# Mutating an antibody Fv against TsaB

The target is tRNA (adenosine(37)-N6)-threonylcarbamoyltransferase complex dimerization subunit type 1, TsaB, from Candidatus Buchananbacteria.

Target sequence: MYLIINTAISKSLEVILAKNSTDFNIREIEGEYKQAENLLPLIKESLNNQHNNLEDIKGIAVVTGPGGFTALRIGVVTANVLAYALNVPVIGLNLTEFSNNEELIAKTMTKLKSTKTGGVVMPEYGREPNIS

Starting Fv, numbered sequentially along each chain (H: marks heavy-chain residues, L: light-chain residues, and target residues have no prefix): VH: DVQLQESGPSLVKPSQTLSLTCSVTGDSITNTFWSWIRKFPGNRLEYMGYVDGDDYTYYNPSLKSRISITRDTSKNQYYLDLNSVTTEDTATYYCANFFTIYWGQGTLVTVSA VL: DIVLTQSPATLSVTPGNSVSLSCRASQSVIILLHWYQQKSHESPRLLIKYSKKRESGIPSRFSGSGSGTDFTLSINSVETEDFGMYFCQQLTSLPFTFGGGTKLEIK

The two are predicted to dock like this:
Amino acid sequence: MYLIINTAISKSLEVILAKNSTDFNIREIEGEYKQAENLLPLIKESLNNQHNNLEDIKGIAVVTGPGGFTALRIGVVTANVLAYALNVPVIGLNLTEFSNNEELIAKTMTKLKSTKTGGVVMPEYGREPNIS
Amino acid sequence: DVQLQESGPSLVKPSQTLSLTCSVTGDSITNTFWSWIRKFPGNRLEYMGYVDGDDYTYYNPSLKSRISITRDTSKNQYYLDLNSVTTEDTATYYCANFFTIYWGQGTLVTVSA
Amino acid sequence: DIVLTQSPATLSVTPGNSVSLSCRASQSVIILLHWYQQKSHESPRLLIKYSKKRESGIPSRFSGSGSGTDFTLSINSVETEDFGMYFCQQLTSLPFTFGGGTKLEIK
């Protein structure tokens, strides 16, 4: 299954566990300034609720921006460390690349198929001209 | 193989800026995050911060506005500046990759009048 | 910040005996914990990454275990080159904090 981390949404934290674009579960915690302490517990809780372990994760996606500087950093750093620990590929998707969760999941799966393990994702804090 | 090597002065006077260089070989500094870590007398280790592949930084709040981490991609080097040092900043300074798997040899910096 | 508490602070052992070193986290770090050895005047040497994975070139007498908040580094049949400092580090949240260390010394 695939793990998708989104800390770019204003005032919320979202974790998706997906087998494919039509078989997925979303967990969300609302709250500003709570991403650092809640992201890993939410991932672990999401896995437990699906009766899965960390080893079942085959790849990780993280929403790279635009978004709050601190919130994006938490998501991207967590994704990079976890992908390296599990020896799985990691990819980034910008908020402009998808309009809904099904599209996010589909693009995640496509990008991960062509991504080698060992890479690192960078946050995209919304600076010109690198975004336009 | 990735290799990291610290360089800079071994003695800095109080109130001055401590400036160190990390030279990286075996990878481009634009590909990942690069860290500074220090070890105090008495064996306490402190994660100081990083610079990422796009020149964005993270700094440990314990260092507040005293720390600056910069880079020069043409030299494949990144730098530590620590302002307004005191004798409590006496430590061995290490550069390391983001996952802290590769460490430099370390350089002892003494802050003394 | 996540606090890592290592115990014991000092561990005296006769070579040939086995020891266990403890690292306890103030909150869950899942498996994102490294173990390092550091001898005098050397840089830290990564022994165990992510709780259980022995780094390449590390002798098989070193092993790691644990998840969540409680982690153990085990050294079977301690050798004289094993004496020195041992540190744990968490990689779940910035700053990536370290434990206070355990000194392994000859009895």

Every structure here is a model, and every statement about binding is a prediction computed from it, not a measurement.

## 1. H:Phe99→Asp

H:Phe99→Asp, in CDR-H3, is predicted to diminish binding greatly. The phenylalanine lies against Asn80, Val81, Tyr84 and Val120, whereas the variant cannot be placed reliably on the target. Burying a carboxylate in this mostly nonpolar patch is probably costly. The starting design remains the baseline.

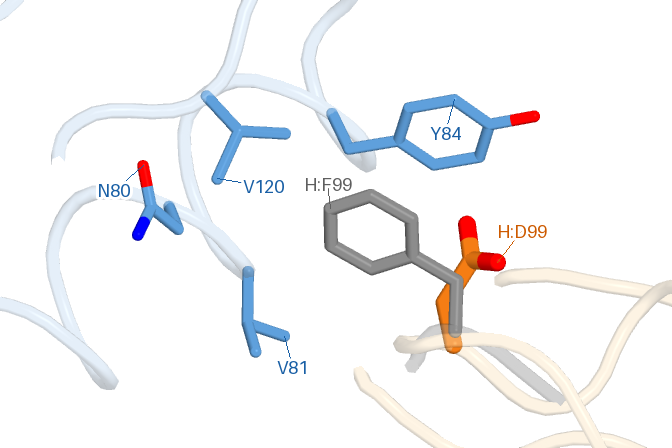
H:Phe99→Asp, overlaid on the earlier pose near Asn80, Val81, Tyr84 and Val120, with the old side chain gray, the new one orange and target residues blue. Dashes in these pictures mark polar contacts in a single prediction; the text follows the consensus of the predictions, so the two can differ.

## 2. H:Gly53→Thr

By the score, H:Gly53→Thr in CDR-H2 is inferior to the baseline. Threonine packs against Met122, which glycine only grazes. H:Tyr50 also gains Val77, H:Tyr56 gains Glu128, and H:Thr57 forms a backbone hydrogen bond to Arg73. These gains do not explain the decline, and the glycine stays.

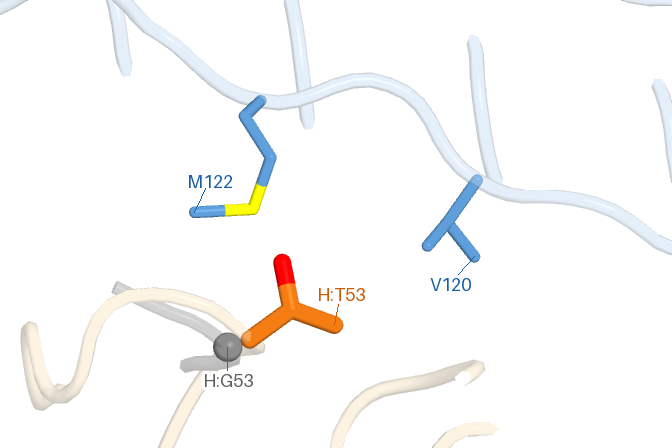
H:Gly53→Thr beside Val120 and Met122.

## 3. H:Phe99→His

H:Phe99→His is predicted to be highly damaging and is discarded. The binder shifts, and histidine keeps Val81 but loses Asn80, Tyr84 and Val120. A ring alone is apparently not enough: taken with the aspartate result, this suggests that the site needs a hydrophobic side chain.

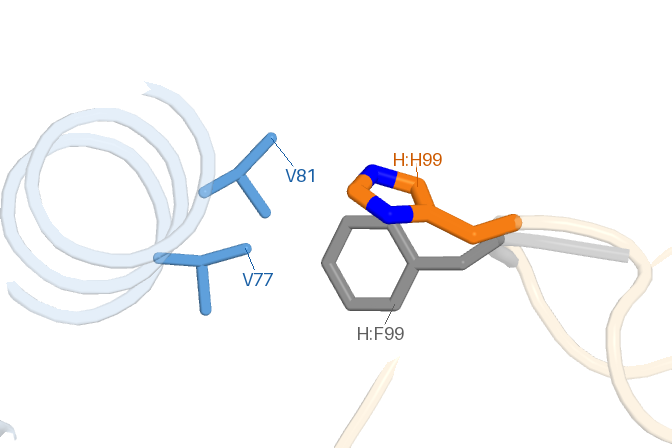
H:Phe99→His near Val77 and Val81, with the old binder overlaid on the new pose.

## 4. H:Phe98→Thr

A large predicted loss of binding follows H:Phe98→Thr in CDR-H3. Phenylalanine covers Val77, and with threonine the model finds no dependable binding position. The smaller, more polar side chain probably leaves that hydrophobic surface poorly covered. The baseline is unchanged.

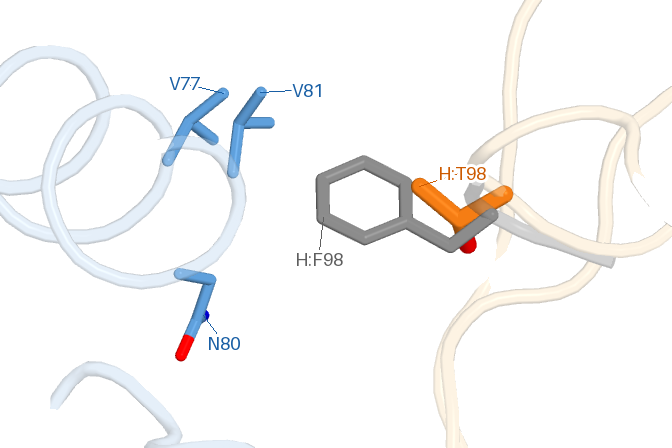
H:Phe98→Thr, overlaid on the earlier pose near Val77, Asn80 and Val81.

## 5. H:Thr30→Ser, H:Tyr58→Arg and L:Leu32→Lys

Together, H:Thr30→Ser, H:Tyr58→Arg and L:Leu32→Lys are far inferior by the score and are dropped. In the baseline, H:Thr30 brushes Met122, H:Tyr58 rests against Arg73, and L:Leu32 in CDR-L1 contacts Val81 and Leu82. The variant's placement is uncertain. An arginine facing Arg73 could be repelled, and a lysine would be awkward among aliphatic residues, but neither can be singled out.

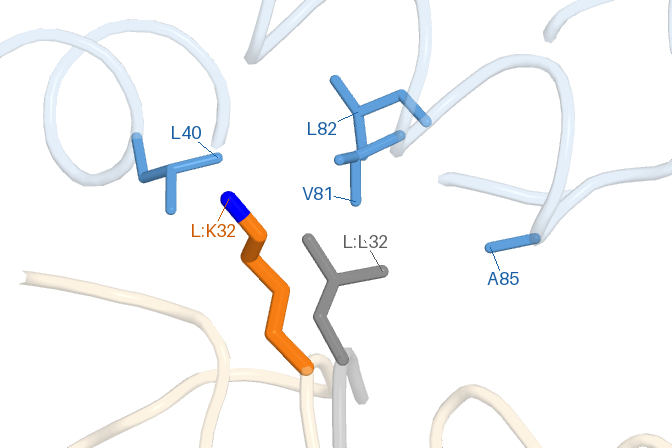
L:Leu32→Lys near Leu40, Val81, Leu82 and Ala85.

## 6. L:Tyr50→Arg

L:Tyr50→Arg, in CDR-L2, is predicted to be tolerated, leaving binding about level. Tyrosine packs against Tyr84 and Ala85; arginine keeps Tyr84 and hydrogen-bonds to its backbone. As the binder shifts, H:Tyr56 reaches Phe69 and L:Leu32 reaches Tyr84 and Ala85, while L:Ile31 loses Leu54. Gains and losses seem to cancel, and the mutation is not adopted.

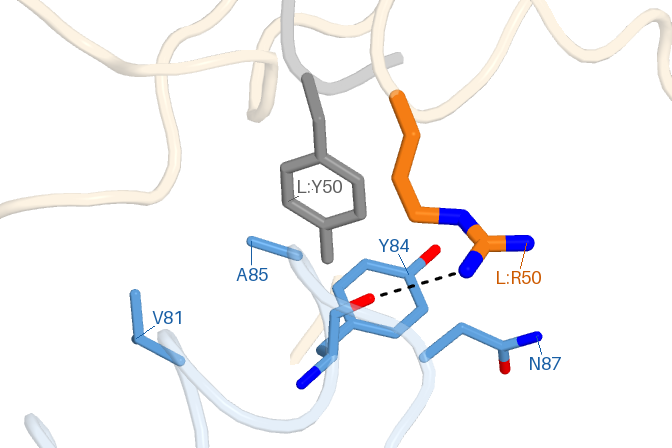
L:Tyr50→Arg near Val81, Tyr84, Ala85 and Asn87.

## 7. H:Phe33→Tyr and L:Ile30→Trp

The pair H:Phe33→Tyr and L:Ile30→Trp is predicted to boost binding and becomes the new baseline. In CDR-H1, tyrosine preserves the packing against Val120 and Met122 while adding hydrogen bonds to Asn80 and the Val121 backbone. In CDR-L1, isoleucine reaches only Leu40 and Leu54, but the broad tryptophan ring also meets Ile43, Lys44, Leu47 and Leu82. Nearby in the heavy chain, H:Tyr56 picks up Glu128.

Both mutations extend existing contacts with suitable chemistry, although their separate contributions are unknown.

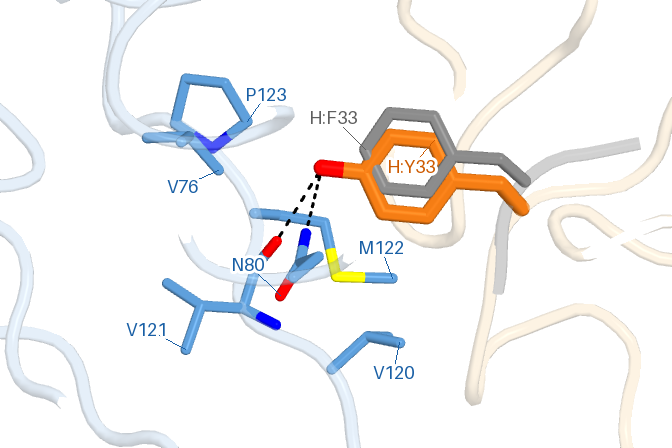
H:Phe33→Tyr among Asn80, Val120, Val121 and Met122.

## 8. H:Asp54→Lys, H:Phe99→Met and L:Tyr50→Phe

Combining H:Asp54→Lys, H:Phe99→Met and L:Tyr50→Phe gives a design that is superior by the score, so all three carry forward. In CDR-H2, lysine lies against Met122, where the baseline's aspartate only skims Met122, Pro123 and Pro129. Methionine retains Asn80, Val81 and Tyr84 but gives up Val120. L:Phe50 contacts Val81, Tyr84 and Ala85, whereas the baseline's tyrosine now packs against Ala85 alone.

The credit cannot be divided. Still, methionine fits the idea that H:99 needs hydrophobicity more than an aromatic ring.

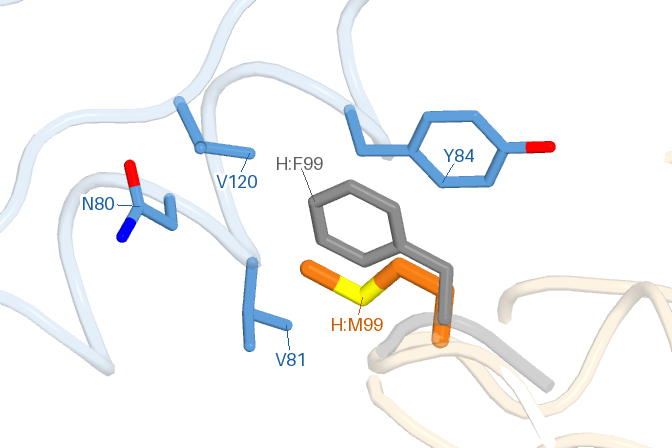
H:Phe99→Met near Asn80, Val81, Tyr84 and Val120.

## 9. L:Leu94→Trp

Predicted binding diminishes sharply with L:Leu94→Trp in CDR-L3, and the mutation is rejected. Leucine sits against Arg73 and Val77, but tryptophan makes no consistent contact. H:Thr57 gains a backbone hydrogen bond to Arg73, yet H:Tyr33 loses its bond to Asn80, H:Lys54 leaves Met122, and L:Leu32 leaves Leu82. A side chain that fits poorly seems able to disturb both chains.

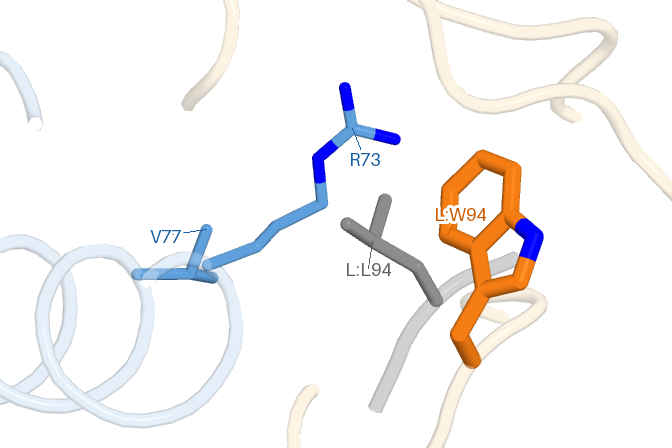
L:Leu94→Trp beside Arg73 and Val77.

## 10. H:Thr57→Met

H:Thr57→Met, in CDR-H2, leaves the score essentially unchanged. Threonine just brushes Arg73 and Ile131, while methionine reaches Asn130 near the end of the target chain. Packing against this polar loop residue probably offers little, and the baseline keeps its threonine.

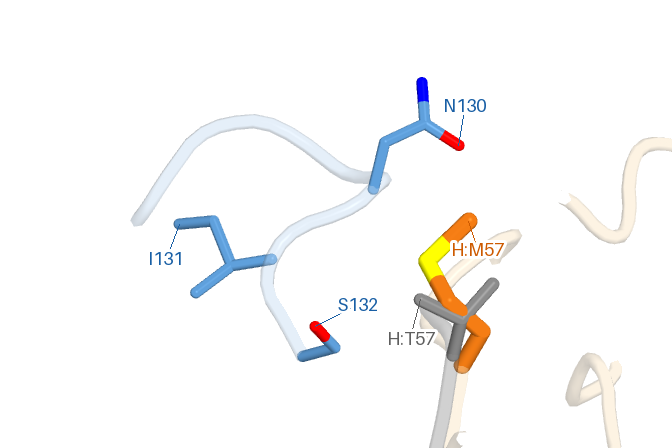
H:Thr57→Met near Asn130, Ile131 and Ser132.

## 11. L:Leu32→Trp

L:Leu32→Trp is predicted to be severely damaging. Leucine nestles against Val81 and Leu82, whereas the tryptophan variant has no reliable bound arrangement. Both residues are hydrophobic, so the likely problem is size or shape. The mutation is set aside.

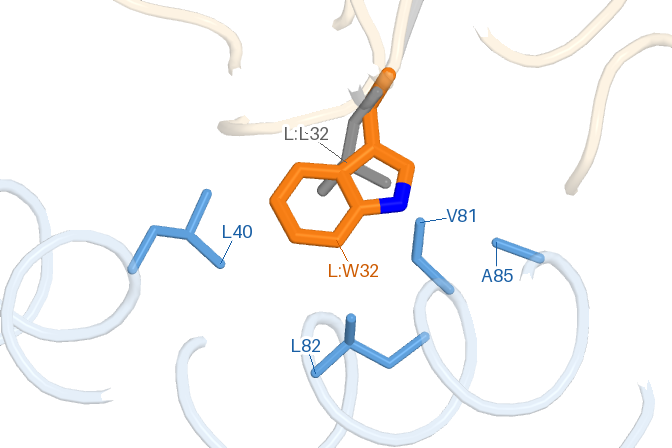
L:Leu32→Trp near Leu40, Val81, Leu82 and Ala85.

## 12. L:Leu32→Pro

L:Leu32→Pro is predicted to diminish binding, though less than tryptophan does. Proline still touches Val81 but no longer reaches Leu82, and it may also constrain the loop backbone. With both a larger and a smaller replacement falling behind, leucine appears well matched to the space and is retained.

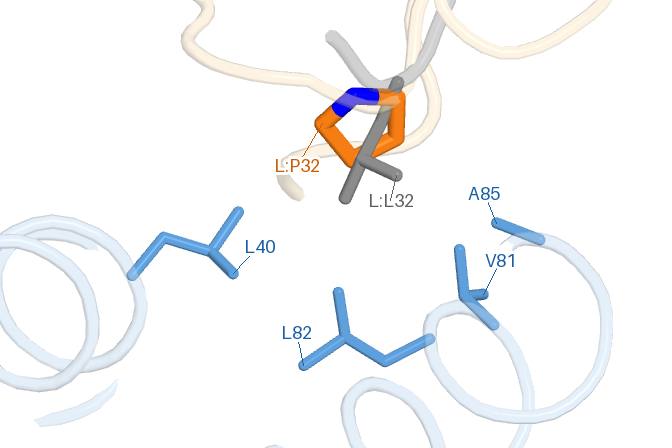
L:Leu32→Pro near Leu40, Val81, Leu82 and Ala85.

## 13. H:Tyr50→Trp, L:Phe50→Gln and L:Leu94→Pro

The variant with H:Tyr50→Trp, L:Phe50→Gln and L:Leu94→Pro is greatly inferior by the score, so the baseline stands. In CDR-H2, tryptophan firms up tyrosine's faint contacts with Arg73 and Val77, and L:Leu91 gains Val81. However, glutamine keeps Ala85 without Val81 or Tyr84, proline has no stable hold on Arg73 or Val77, and L:Lys53 loses its hydrogen bond to the Ala85 backbone. The light-chain losses plausibly outweigh the gains, but no mutation is isolated.

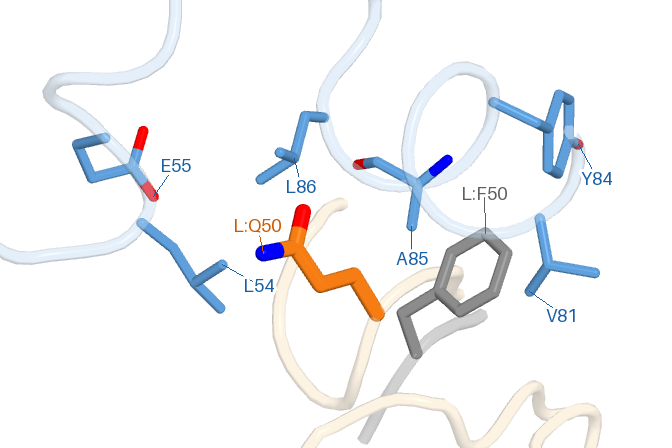
L:Phe50→Gln near Val81, Tyr84, Ala85 and Leu86.

## 14. L:Ile31→Phe

L:Ile31→Phe, in CDR-L1, is predicted to be advantageous and joins the baseline. Isoleucine packs against Leu54 alone, while phenylalanine also spans Leu82 and Ala85. Because this is the only mutation, the gain belongs to it, probably through greater burial of nonpolar surface. There seems to be room here for a ring that the adjacent L:32 site may lack.

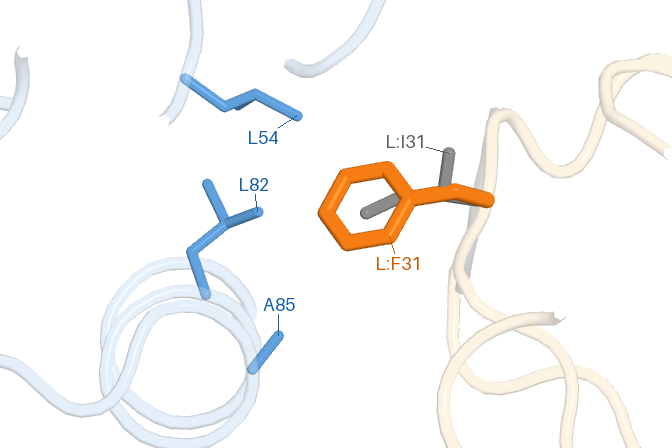
L:Ile31→Phe beside Leu54, Leu82 and Ala85.

## 15. H:Phe98→Leu, L:Leu94→Asn and L:Phe96→Tyr

Made together, H:Phe98→Leu, L:Leu94→Asn and L:Phe96→Tyr are predicted to diminish binding markedly and are not kept. All the original residues pack against Val77. Afterward, H:Leu98 hardly reaches it, L:Tyr96 in CDR-L3 only skims it and Val81, and L:Asn94 makes no lasting contact. H:Tyr33 gains Val77 and H:Lys54 forms a salt bridge with Glu124, but these apparently cannot make up for the loosened cluster. The individual effects remain unresolved.

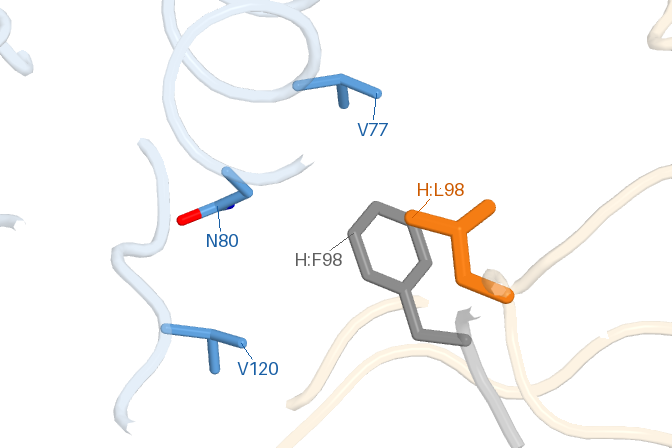
H:Phe98→Leu near Val77, Asn80 and Val120.

## The final design

The best design is the baseline from step 14, which is far superior to the start by the score and has a confidently modeled interface. It carries H:Phe33→Tyr, H:Asp54→Lys, H:Phe99→Met, L:Ile30→Trp, L:Ile31→Phe and L:Tyr50→Phe.

Final sequence: VH: DVQLQESGPSLVKPSQTLSLTCSVTGDSITNTYWSWIRKFPGNRLEYMGYVDGKDYTYYNPSLKSRISITRDTSKNQYYLDLNSVTTEDTATYYCANFMTIYWGQGTLVTVSA VL: DIVLTQSPATLSVTPGNSVSLSCRASQSVWFLLHWYQQKSHESPRLLIKFSKKRESGIPSRFSGSGSGTDFTLSINSVETEDFGMYFCQQLTSLPFTFGGGTKLEIK

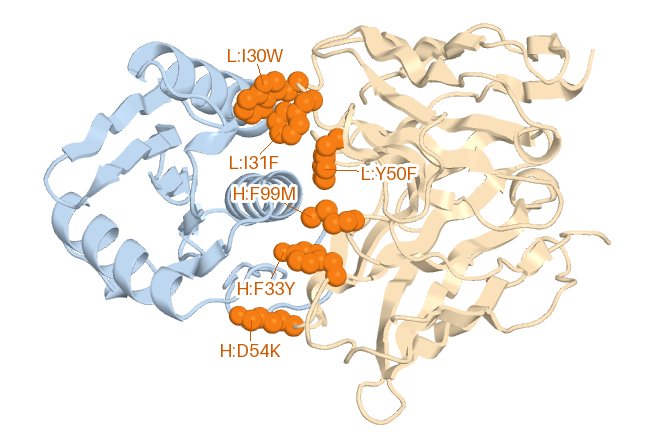
The final complex, with the target pale blue, the binder pale orange and the side chains that differ from the start as orange spheres.

## What this target wants

The predictions favor close hydrophobic packing along the target's helical surface. H:Phe98, L:Leu94 and L:Phe96 surround Val77, while L:Leu32 fits against Val81 and Leu82. H:99 suits a sizable nonpolar side chain, methionine or phenylalanine, against Val81 and Tyr84. Phenylalanine at L:50 covers Tyr84 and Ala85, though arginine is tolerated there in an earlier baseline.

Larger aromatics are favored at L:30 and L:31, facing the patch around Leu40, Leu54 and Leu82, with the clearest evidence for L:Phe31. The favored models also place hydrogen bonds beside this packing: H:Tyr33 to Asn80 and the Val121 backbone, and L:Lys53 to the Ala85 backbone. CDR-H2 lies along the loop from Met122 to Ser132.

The predictions argue against aspartate or histidine at H:99, a smaller residue at H:98, tryptophan or proline at L:32, tryptophan at L:94, and threonine at H:53. Extra contacts alone are a poor guide: the favored designs add them while keeping the hydrophobic center intact.